# Tuning a nanobody against a MerR family regulator

The starting design was a 117-residue nanobody with no reliably modelled position on its target, a MerR family transcriptional regulator from Actinomycetes. Every structure and binding outcome here was computed from models of the two proteins together, not measured.

Target sequence: MPSATLNSDIDVRVKGEGGRVRIGEVARLSGLSVRQVRYYTDTGLLAADRLPNGYRDYAAGSAGRARRIHALFAVGLRLSDVRRLTPCIARDSTAMCPSARRALERQVEDLQRRIDRLKEAQEVILDRLEAR

Starting nanobody: QVQLVESGGGLVQSGDSLRLSCTASGRTSDIYEIGWYRQAPGKRRELVADITITGKTYYADSVKGRFTISRDNTKDTVYLQMNSLKPEDTAVYYCNAMLHGGVIFYWGKGTQVTVSS

Co-folded model of the target and the binder:
């Protein structure tokens, strides 16, 4: 059976050498769907080698990188933001790189602006409901 | 917010063709990928096919060569052409949109496809 459990791209499990894995295993280890991992690969955020048979081969640590990529999207960063952070994401470092910190700080400011706008809209409605 | 509306399901005979449509409306500019899932009674929902905004396609092994997914970006519509239908293709087919790097998903209500022998 050449197929992986979660994806029609054939994920033939070659016995591990130096921790190389297929997309199905990356998805399993990261807790993400194959669809999500494929998206990160296709957009260049997650590195993979394409084997002669068309399958993709991922380095050890790719599940951790996929989780970090997902977390950046989860807090609202756009693809362009996440792409600029790719060198930082590829590291197996616990330290936050300066560009990631700056991107997250900008995201906090943007979220605060959105909260303020929603509060203003809420106050306008409440004022109108109280008007006589 | 994104709404997805499927159409084109029905009852057909083995060997027939059927074309499903999924139209997205609302804030559709952030959609990266639209796909079709199906769920047969007693089975888990499975991915059938999907297509990205750049036109890359993916198919489950069980439908390769028989099904074709395509997209009309001007109408935010995705089509699933299903040829050489088999009784095992009988299922409710759901449209699904993936946004924000796979953080947000929207589902349609589904359309029934029934293939009689």
């Amino acid at each position: 059976m050449p197929s992986a459990t979660l994806n029609s791209d054939i994920d033939v499990r070659v016995k591990g050498e130096g921790g190389r894995v297929r997309i199905g295993e990356v998805a399993r280890l990261s807790g993400l769907s194959v669809r999500q991992v494929r998206y990160y690969t296709d957009t260049g955020l997650l590195a993979a080698d394409r084997l002669p048979n068309g399958y993709r081969d991922y380095a050890a640590g790719s599940a951790g990188r996929a989780r970090r990529i997902h977390a950046l999207f989860a807090v609202g960063l756009r693809l362009s933001d996440v792409r600029r952070l790719t060198p930082c994401i590829a590291r197996d470092s616990t330290a936050m790189c300066p560009s990631a910190r700056r991107a997250l700080e900008r995201q906090v400011e943007d979220l605060q602006r959105r909260i303020d706008r929603l509060k203003e809209a809420q106050e306008v409605i409440l004022d109108r409901l109280e008007a006589r | 917010q994104v709404q997805l509306v499927e159409s084109g399901g029905g009852l057909v005979q083995s060997g027939d063709s059927l074309r499903l449509s999924c139209t997205a409306s609302g804030r559709t500019s952030d959609i990266y990928e639209i796909g079709w899932y199906r769920q047969a009674p007693g089975k888990r929902r499975e991915l059938v096919a999907d297509i990205t905004i750049t036109g890359k396609t993916y198919y489950a092994d069980s439908v390769k060569g028989r099904f074709t997914i395509s997209r009309d970006n001007t109408k935010d519509t995705v089509y699933l052409q299903m040829n050489s239908l088999k009784p095992e293709d009988t299922a409710v087919y759901y449209c699904n949109a993936m946004l924000h790097g796979g953080v947000i998903f929207y589902w349609g209500k589904g359309t029934q496809v029934t293939v009689s022998s």

Residues are numbered sequentially along each chain, not by an antibody scheme. All swaps were made in the binder, and each design was built on and compared with the best one so far, called the baseline.

## 1. H100F

Swapping H100 in CDR3 for phenylalanine was computed to be unfavorable. The swap kept a flat ring but made it larger, more hydrophobic and unable to form histidine's hydrogen bonds. Neither version had a dependable position on the target, so no particular contact explained the drop.

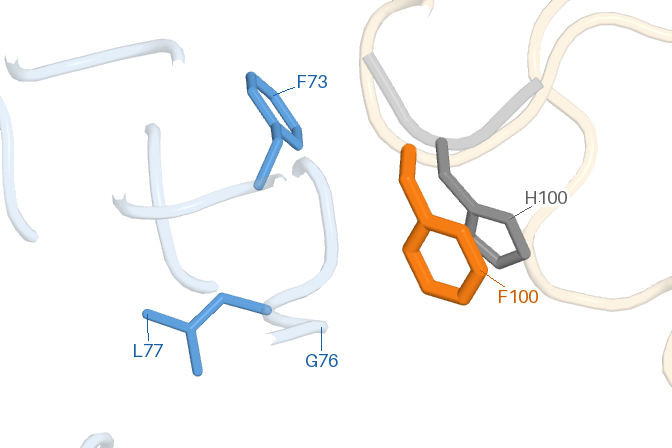
H100F with target F73, G76 and L77, showing the old side chain in gray, the new one in orange and target residues in blue. The close-ups each come from a single predicted structure, whose polar contacts are dashed; only those that persist from model to model count as bonds in the text.

## 2. D30Y, I34Y and G35I

A design with three CDR1 swaps, D30Y, I34Y and G35I, scored below the baseline. All three added bulk, and one removed a negative charge. Position 34 usually points into a nanobody's core, so crowding was a possibility, but the placement stayed uncertain and no single swap could be blamed.

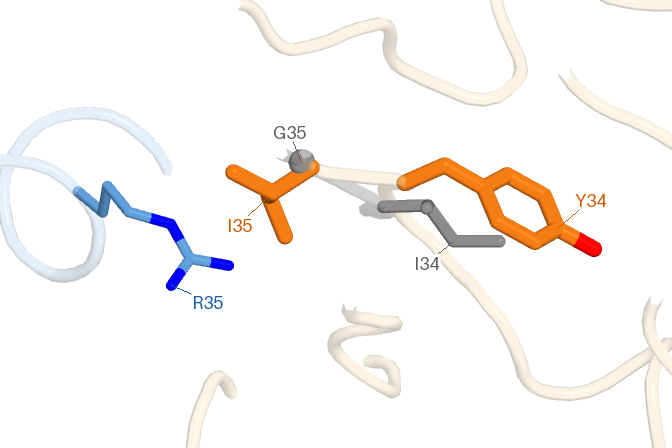
G35I and I34Y, shown with target R35.

## 3. G101V

The predicted effect of G101V, in CDR3, was negative. Glycine can adopt backbone angles that a branched residue like valine tolerates poorly, and the loop may have needed that freedom. There was no trustworthy interface against which to check the idea.

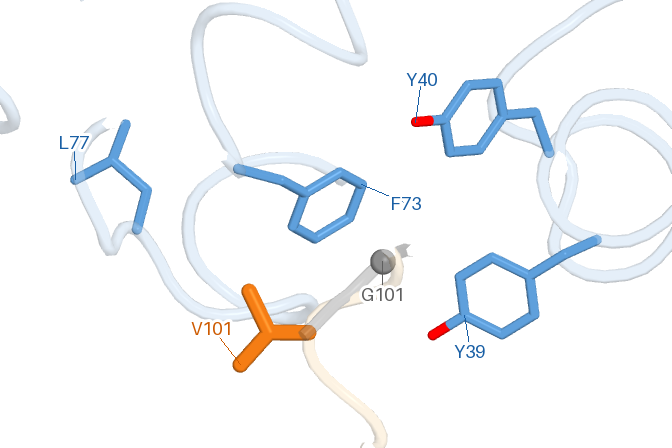
G101V with target Y39, Y40, F73 and L77.

## 4. Y32L, E33W and G101M

Combining Y32L and E33W in CDR1 with G101M in CDR3 was computed to be unfavorable. The loops became more hydrophobic while giving up a hydroxyl, a negative charge and a flexible glycine. The extra greasy surface did not settle the binder onto a site, and the three effects could not be separated.

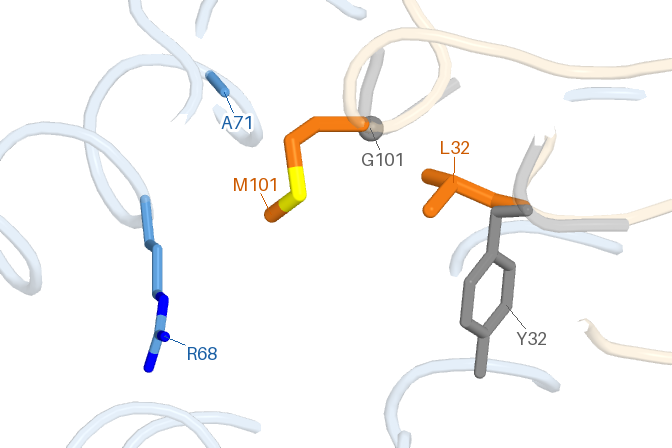
G101M and Y32L with target R68 and A71, the old binder superimposed on the new pose.

## 5. D30E

With D30E in CDR1, the design scored about level with the baseline and was not kept. Glutamate carries the same charge as aspartate on a side chain one carbon longer. This mild change left the binder's position as uncertain as before.

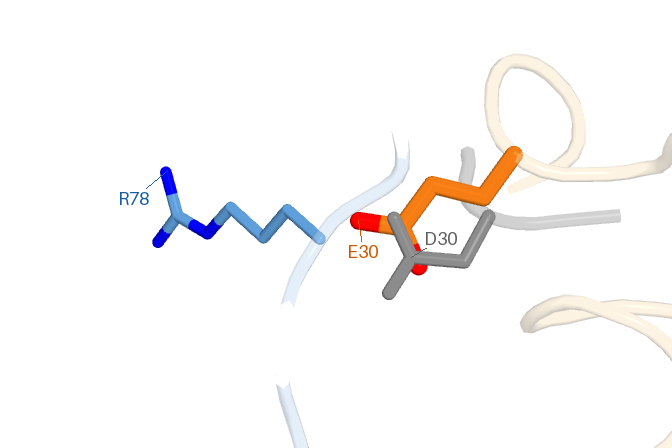
D30E, shown with target R78.

## 6. Y59M

The predicted effect of Y59M, in CDR2, was roughly neutral. A flexible, sulfur-containing side chain replaced an aromatic ring without producing a well-defined complex. The starting design remained the baseline.

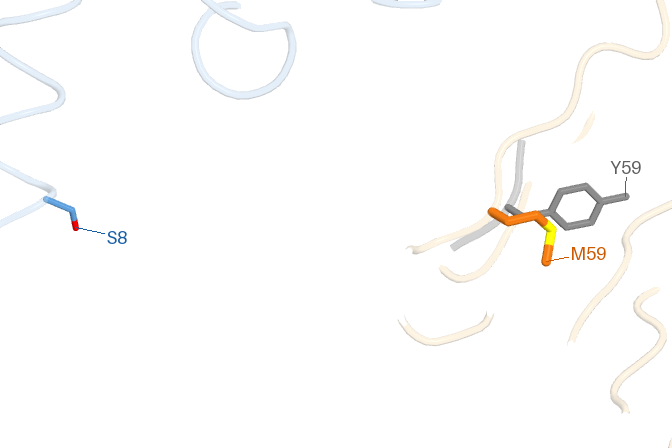
Y59M, shown with target S8.

## 7. G101T

G101T scored below the baseline. Threonine is shaped much like valine but carries a hydroxyl, so a polar and a nonpolar replacement had now both lost to this CDR3 glycine. That suggested a problem of size or backbone restriction, although the binder's placement was still too uncertain to show it.

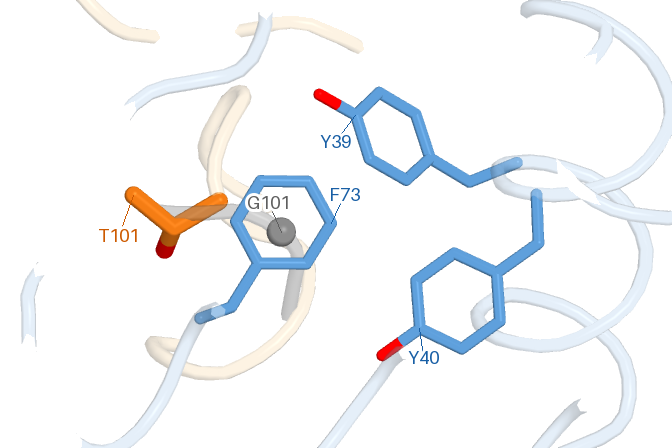
G101T with target Y39, Y40 and F73.

## 8. M98W

Replacing M98 in CDR3 with tryptophan had a negative predicted effect. Methionine can bend to fit its surroundings, whereas tryptophan needs room for a rigid double ring. Poor fit was plausible, but neither model gave reliable contacts to account for the result.

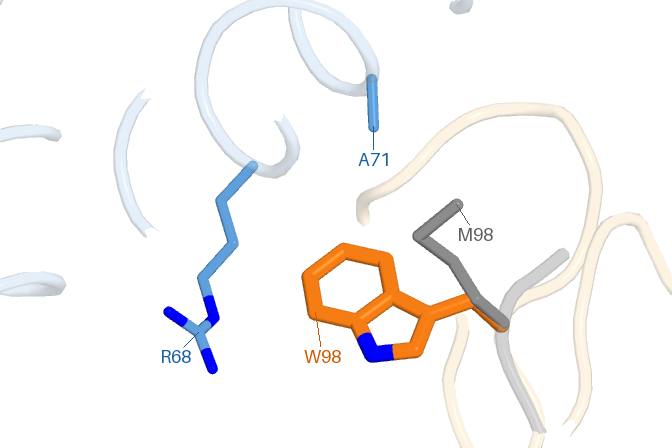
M98W with target R68 and A71, the old binder superimposed on the new pose.

## 9. Y32L, Y58T and F105E

Y32L, Y58T and F105E, one swap in each CDR, were together computed to be unfavorable. The design lost three aromatic rings, the kind of broad surface that antibodies often use for packing. With the binding geometry unresolved, it was unclear which loss mattered, or whether the added charge did.

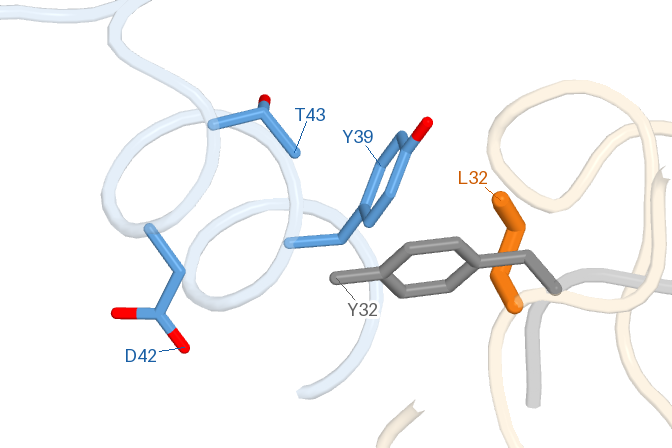
Y32L with target Y39, D42 and T43.

## 10. H100L

The H100L design scored below the baseline and again found no definite place on the target. Leucine offered a branched hydrocarbon where phenylalanine had offered a ring. Since both lost to histidine, hydrophobicity alone did not appear to help at this CDR3 position.

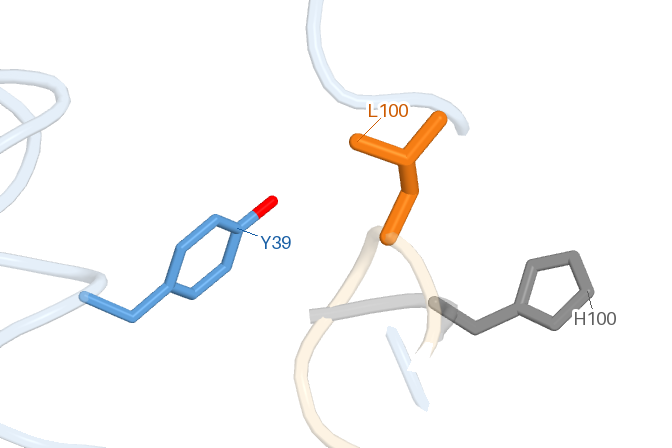
H100L, shown with target Y39.

## 11. H100P

The predicted effect of H100P was positive. For the first time the binder took up a credible position, although P100 itself only grazed target Y39.

So light a contact seemed unlikely to explain the gain. Proline's ring restricts its own backbone, which phenylalanine and leucine cannot do in the same way, so a reasonable inference was that it held CDR3 in a shape suited to the target. This design became the baseline.

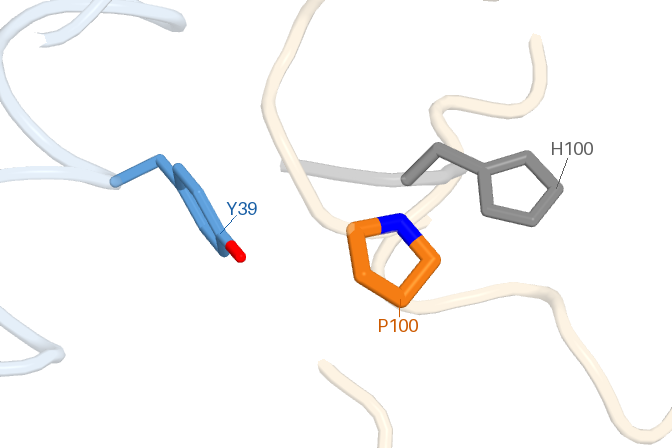
H100P with target Y39, the old binder superimposed on the new pose.

## 12. D30E, I53N and Y58H

Adding D30E in CDR1, with I53N and Y58H in CDR2, gave a design that scored far above the baseline. Binder Y58 had rested against target R38, and H58 kept that packing while adding a hydrogen bond. Histidine suits an arginine neighbor because its ring can lie against the side chain and an unprotonated nitrogen can accept a hydrogen bond. Elsewhere, binder framework residue Y37 gained packing against target R35.

Binder positions 30 and 53 had no consistent target contact before or after, and D30E had been neutral in the starting design. Y58H was therefore the most visible explanation, but it was never tested alone. All three swaps were carried forward.

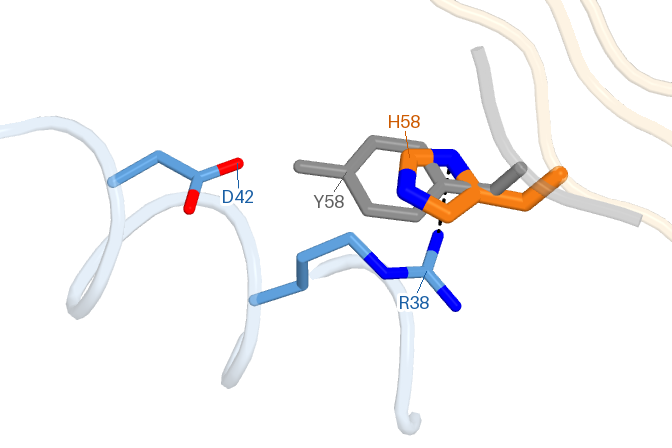
Y58H with target R38 and D42.

## 13. Y32M, E33F and D50E

Y32M and E33F in CDR1, together with D50E in CDR2, were computed to be strongly unfavorable. In the baseline, binder Y32 lay against target Y39, while binder E33 and D50 formed salt bridges with target R35 and R38, respectively. After the swaps, the binder could no longer be placed reliably.

Phenylalanine could not replace the charge at 33, methionine lacked the ring at 32, and glutamate lengthened the acid's reach at 50. Any of these could have contributed.

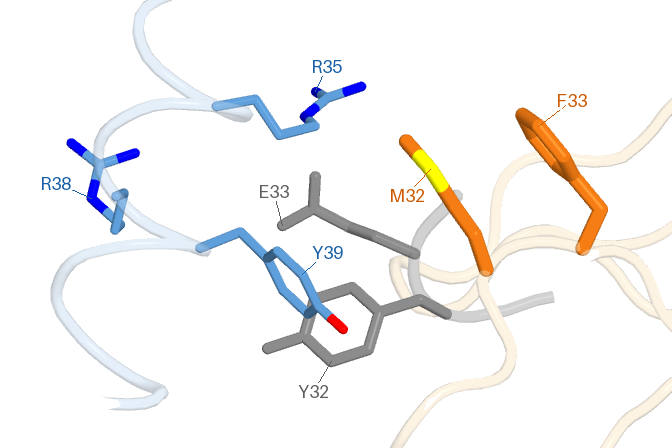
Y32M and E33F with target R35, R38 and Y39.

## 14. G101A

G101A scored far below the baseline. The backbone of binder G101 had formed hydrogen bonds with target Y39 and Y40. Alanine kept the bond to Y39 and picked up packing against target F73, but lost the bond to Y40.

A single methyl group was apparently enough to disturb the loop's fit, and the new hydrophobic contact did not compensate. A need for glycine also agreed with the earlier losses for valine, threonine and the combination containing methionine.

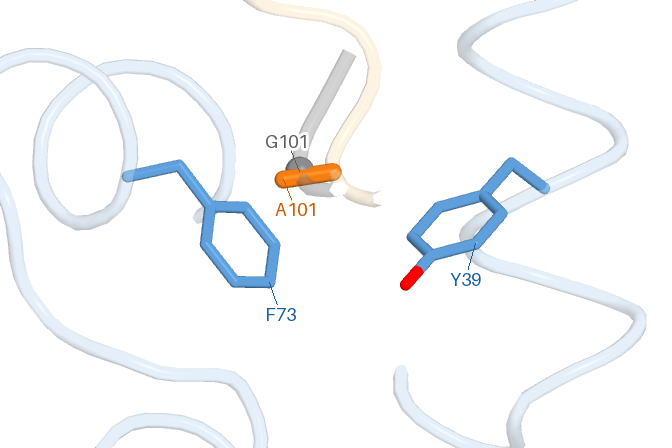
G101A with target Y39 and F73.

## 15. E33G, G35D and D50Y

The combined predicted effect of E33G, G35D and D50Y was strongly negative. The swaps removed the binder acids that had paired with target R35 and R38, and the complex lost its defined arrangement. The new aspartate at binder position 35, where glycine had only brushed target R35, did not rescue it. This suggested that the placement of negative charge mattered, though crowding by the new aspartate or tyrosine was also possible.

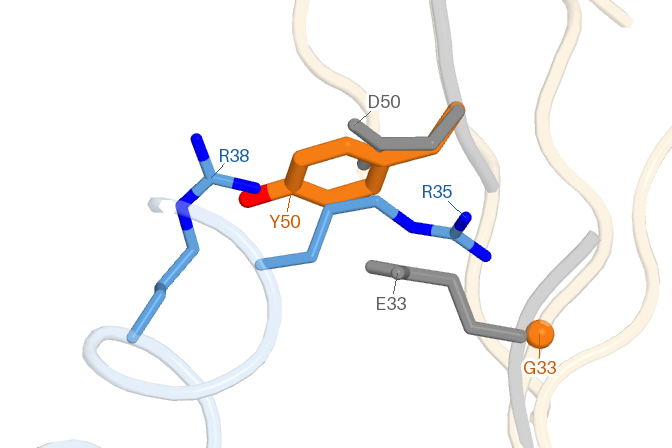
D50Y and E33G with target R35 and R38, the variant superimposed on the earlier design's pose.

## 16. E33D

On its own, E33D in CDR1 was computed to be favorable. The shorter acid preserved the salt bridge with target R35, and other contacts appeared around it. Binder D50 now packed against that arginine, binder N96 gained a backbone hydrogen bond to it, and binder M98 packed against target Q36.

Aspartate may have let the surfaces sit closer while keeping the charge pairing, something the tryptophan, phenylalanine and glycine in earlier combinations could not offer. The swap joined the baseline.

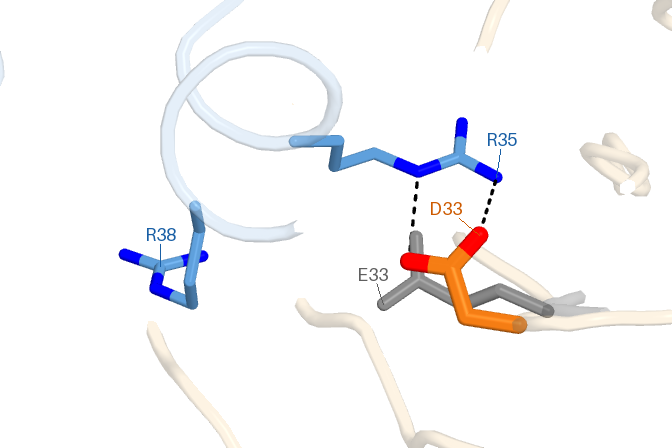
E33D with target R35 and R38.

## 17. A97Y

A97Y, at the base of CDR3, scored below the baseline. Alanine and tyrosine each made only glancing contact with target R35, so the large ring added no useful interaction. The contacts did not explain the loss, though the bulk may have disturbed the binder's own packing.

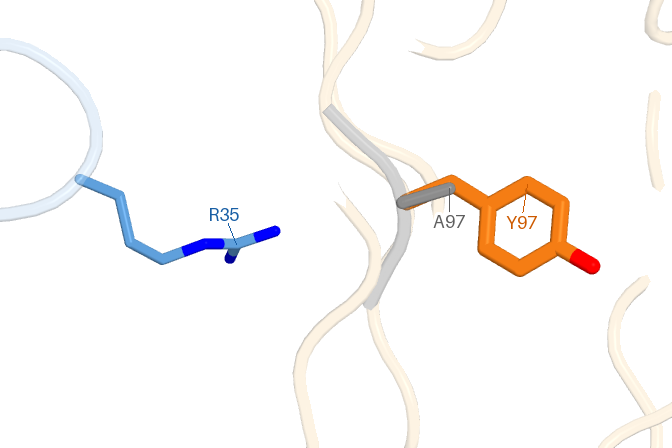
A97Y, shown with target R35.

## The best design and what the target wants

The best overall was design 16, which carried D30E, E33D, I53N, Y58H and H100P. It scored far above the starting nanobody, and its interface was predicted with confidence.

Final sequence: QVQLVESGGGLVQSGDSLRLSCTASGRTSEIYDIGWYRQAPGKRRELVADITNTGKTHYADSVKGRFTISRDNTKDTVYLQMNSLKPEDTAVYYCNAMLPGGVIFYWGKGTQVTVSS

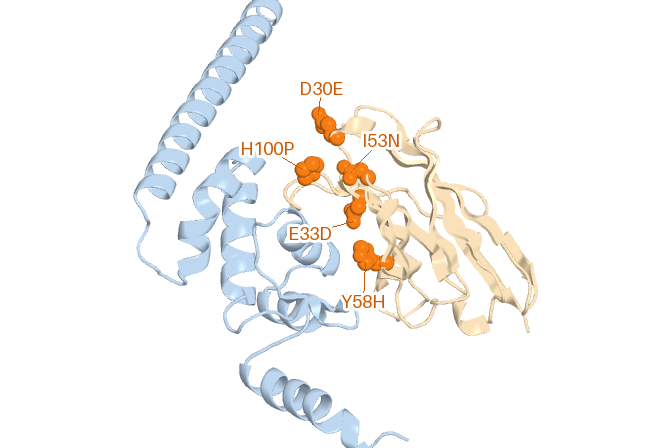
The whole final complex, with the target in pale blue, the binder in pale orange and side chains that differ from the start as orange spheres.

On this helical site, the predictions favored short, well-placed acids facing the target's arginines: binder D33 for R35 and binder D50 for R38. Both salt bridges came with supporting contacts. Binder H58 packed against and hydrogen-bonded to R38, while R35 had hydrogen bonds with binder Y37 and N96 and packing from binder Y37, L47, D50 and M98.

Around target Q36, Y39 and Y40, the predictions favored a particular CDR3 backbone, with proline at 100 and glycine at 101. Binder G101 hydrogen-bonded to both tyrosines, and binder G102 to Q36. Aromatic and hydrophobic side chains completed the interface: binder Y32, M98 and P100 against target Y39, binder M98 and F105 against target Q36, and binder V103 against target F73 and A74. Several of these were never varied alone, so their ideal side chains remained open.

The predictions argued against replacing binder G101, putting leucine or phenylalanine at 100, adding large rings at 97 or 98, and using combinations that stripped the acids from 33 or 50. They favored accurate charge pairing and a close-fitting loop over added hydrophobic bulk.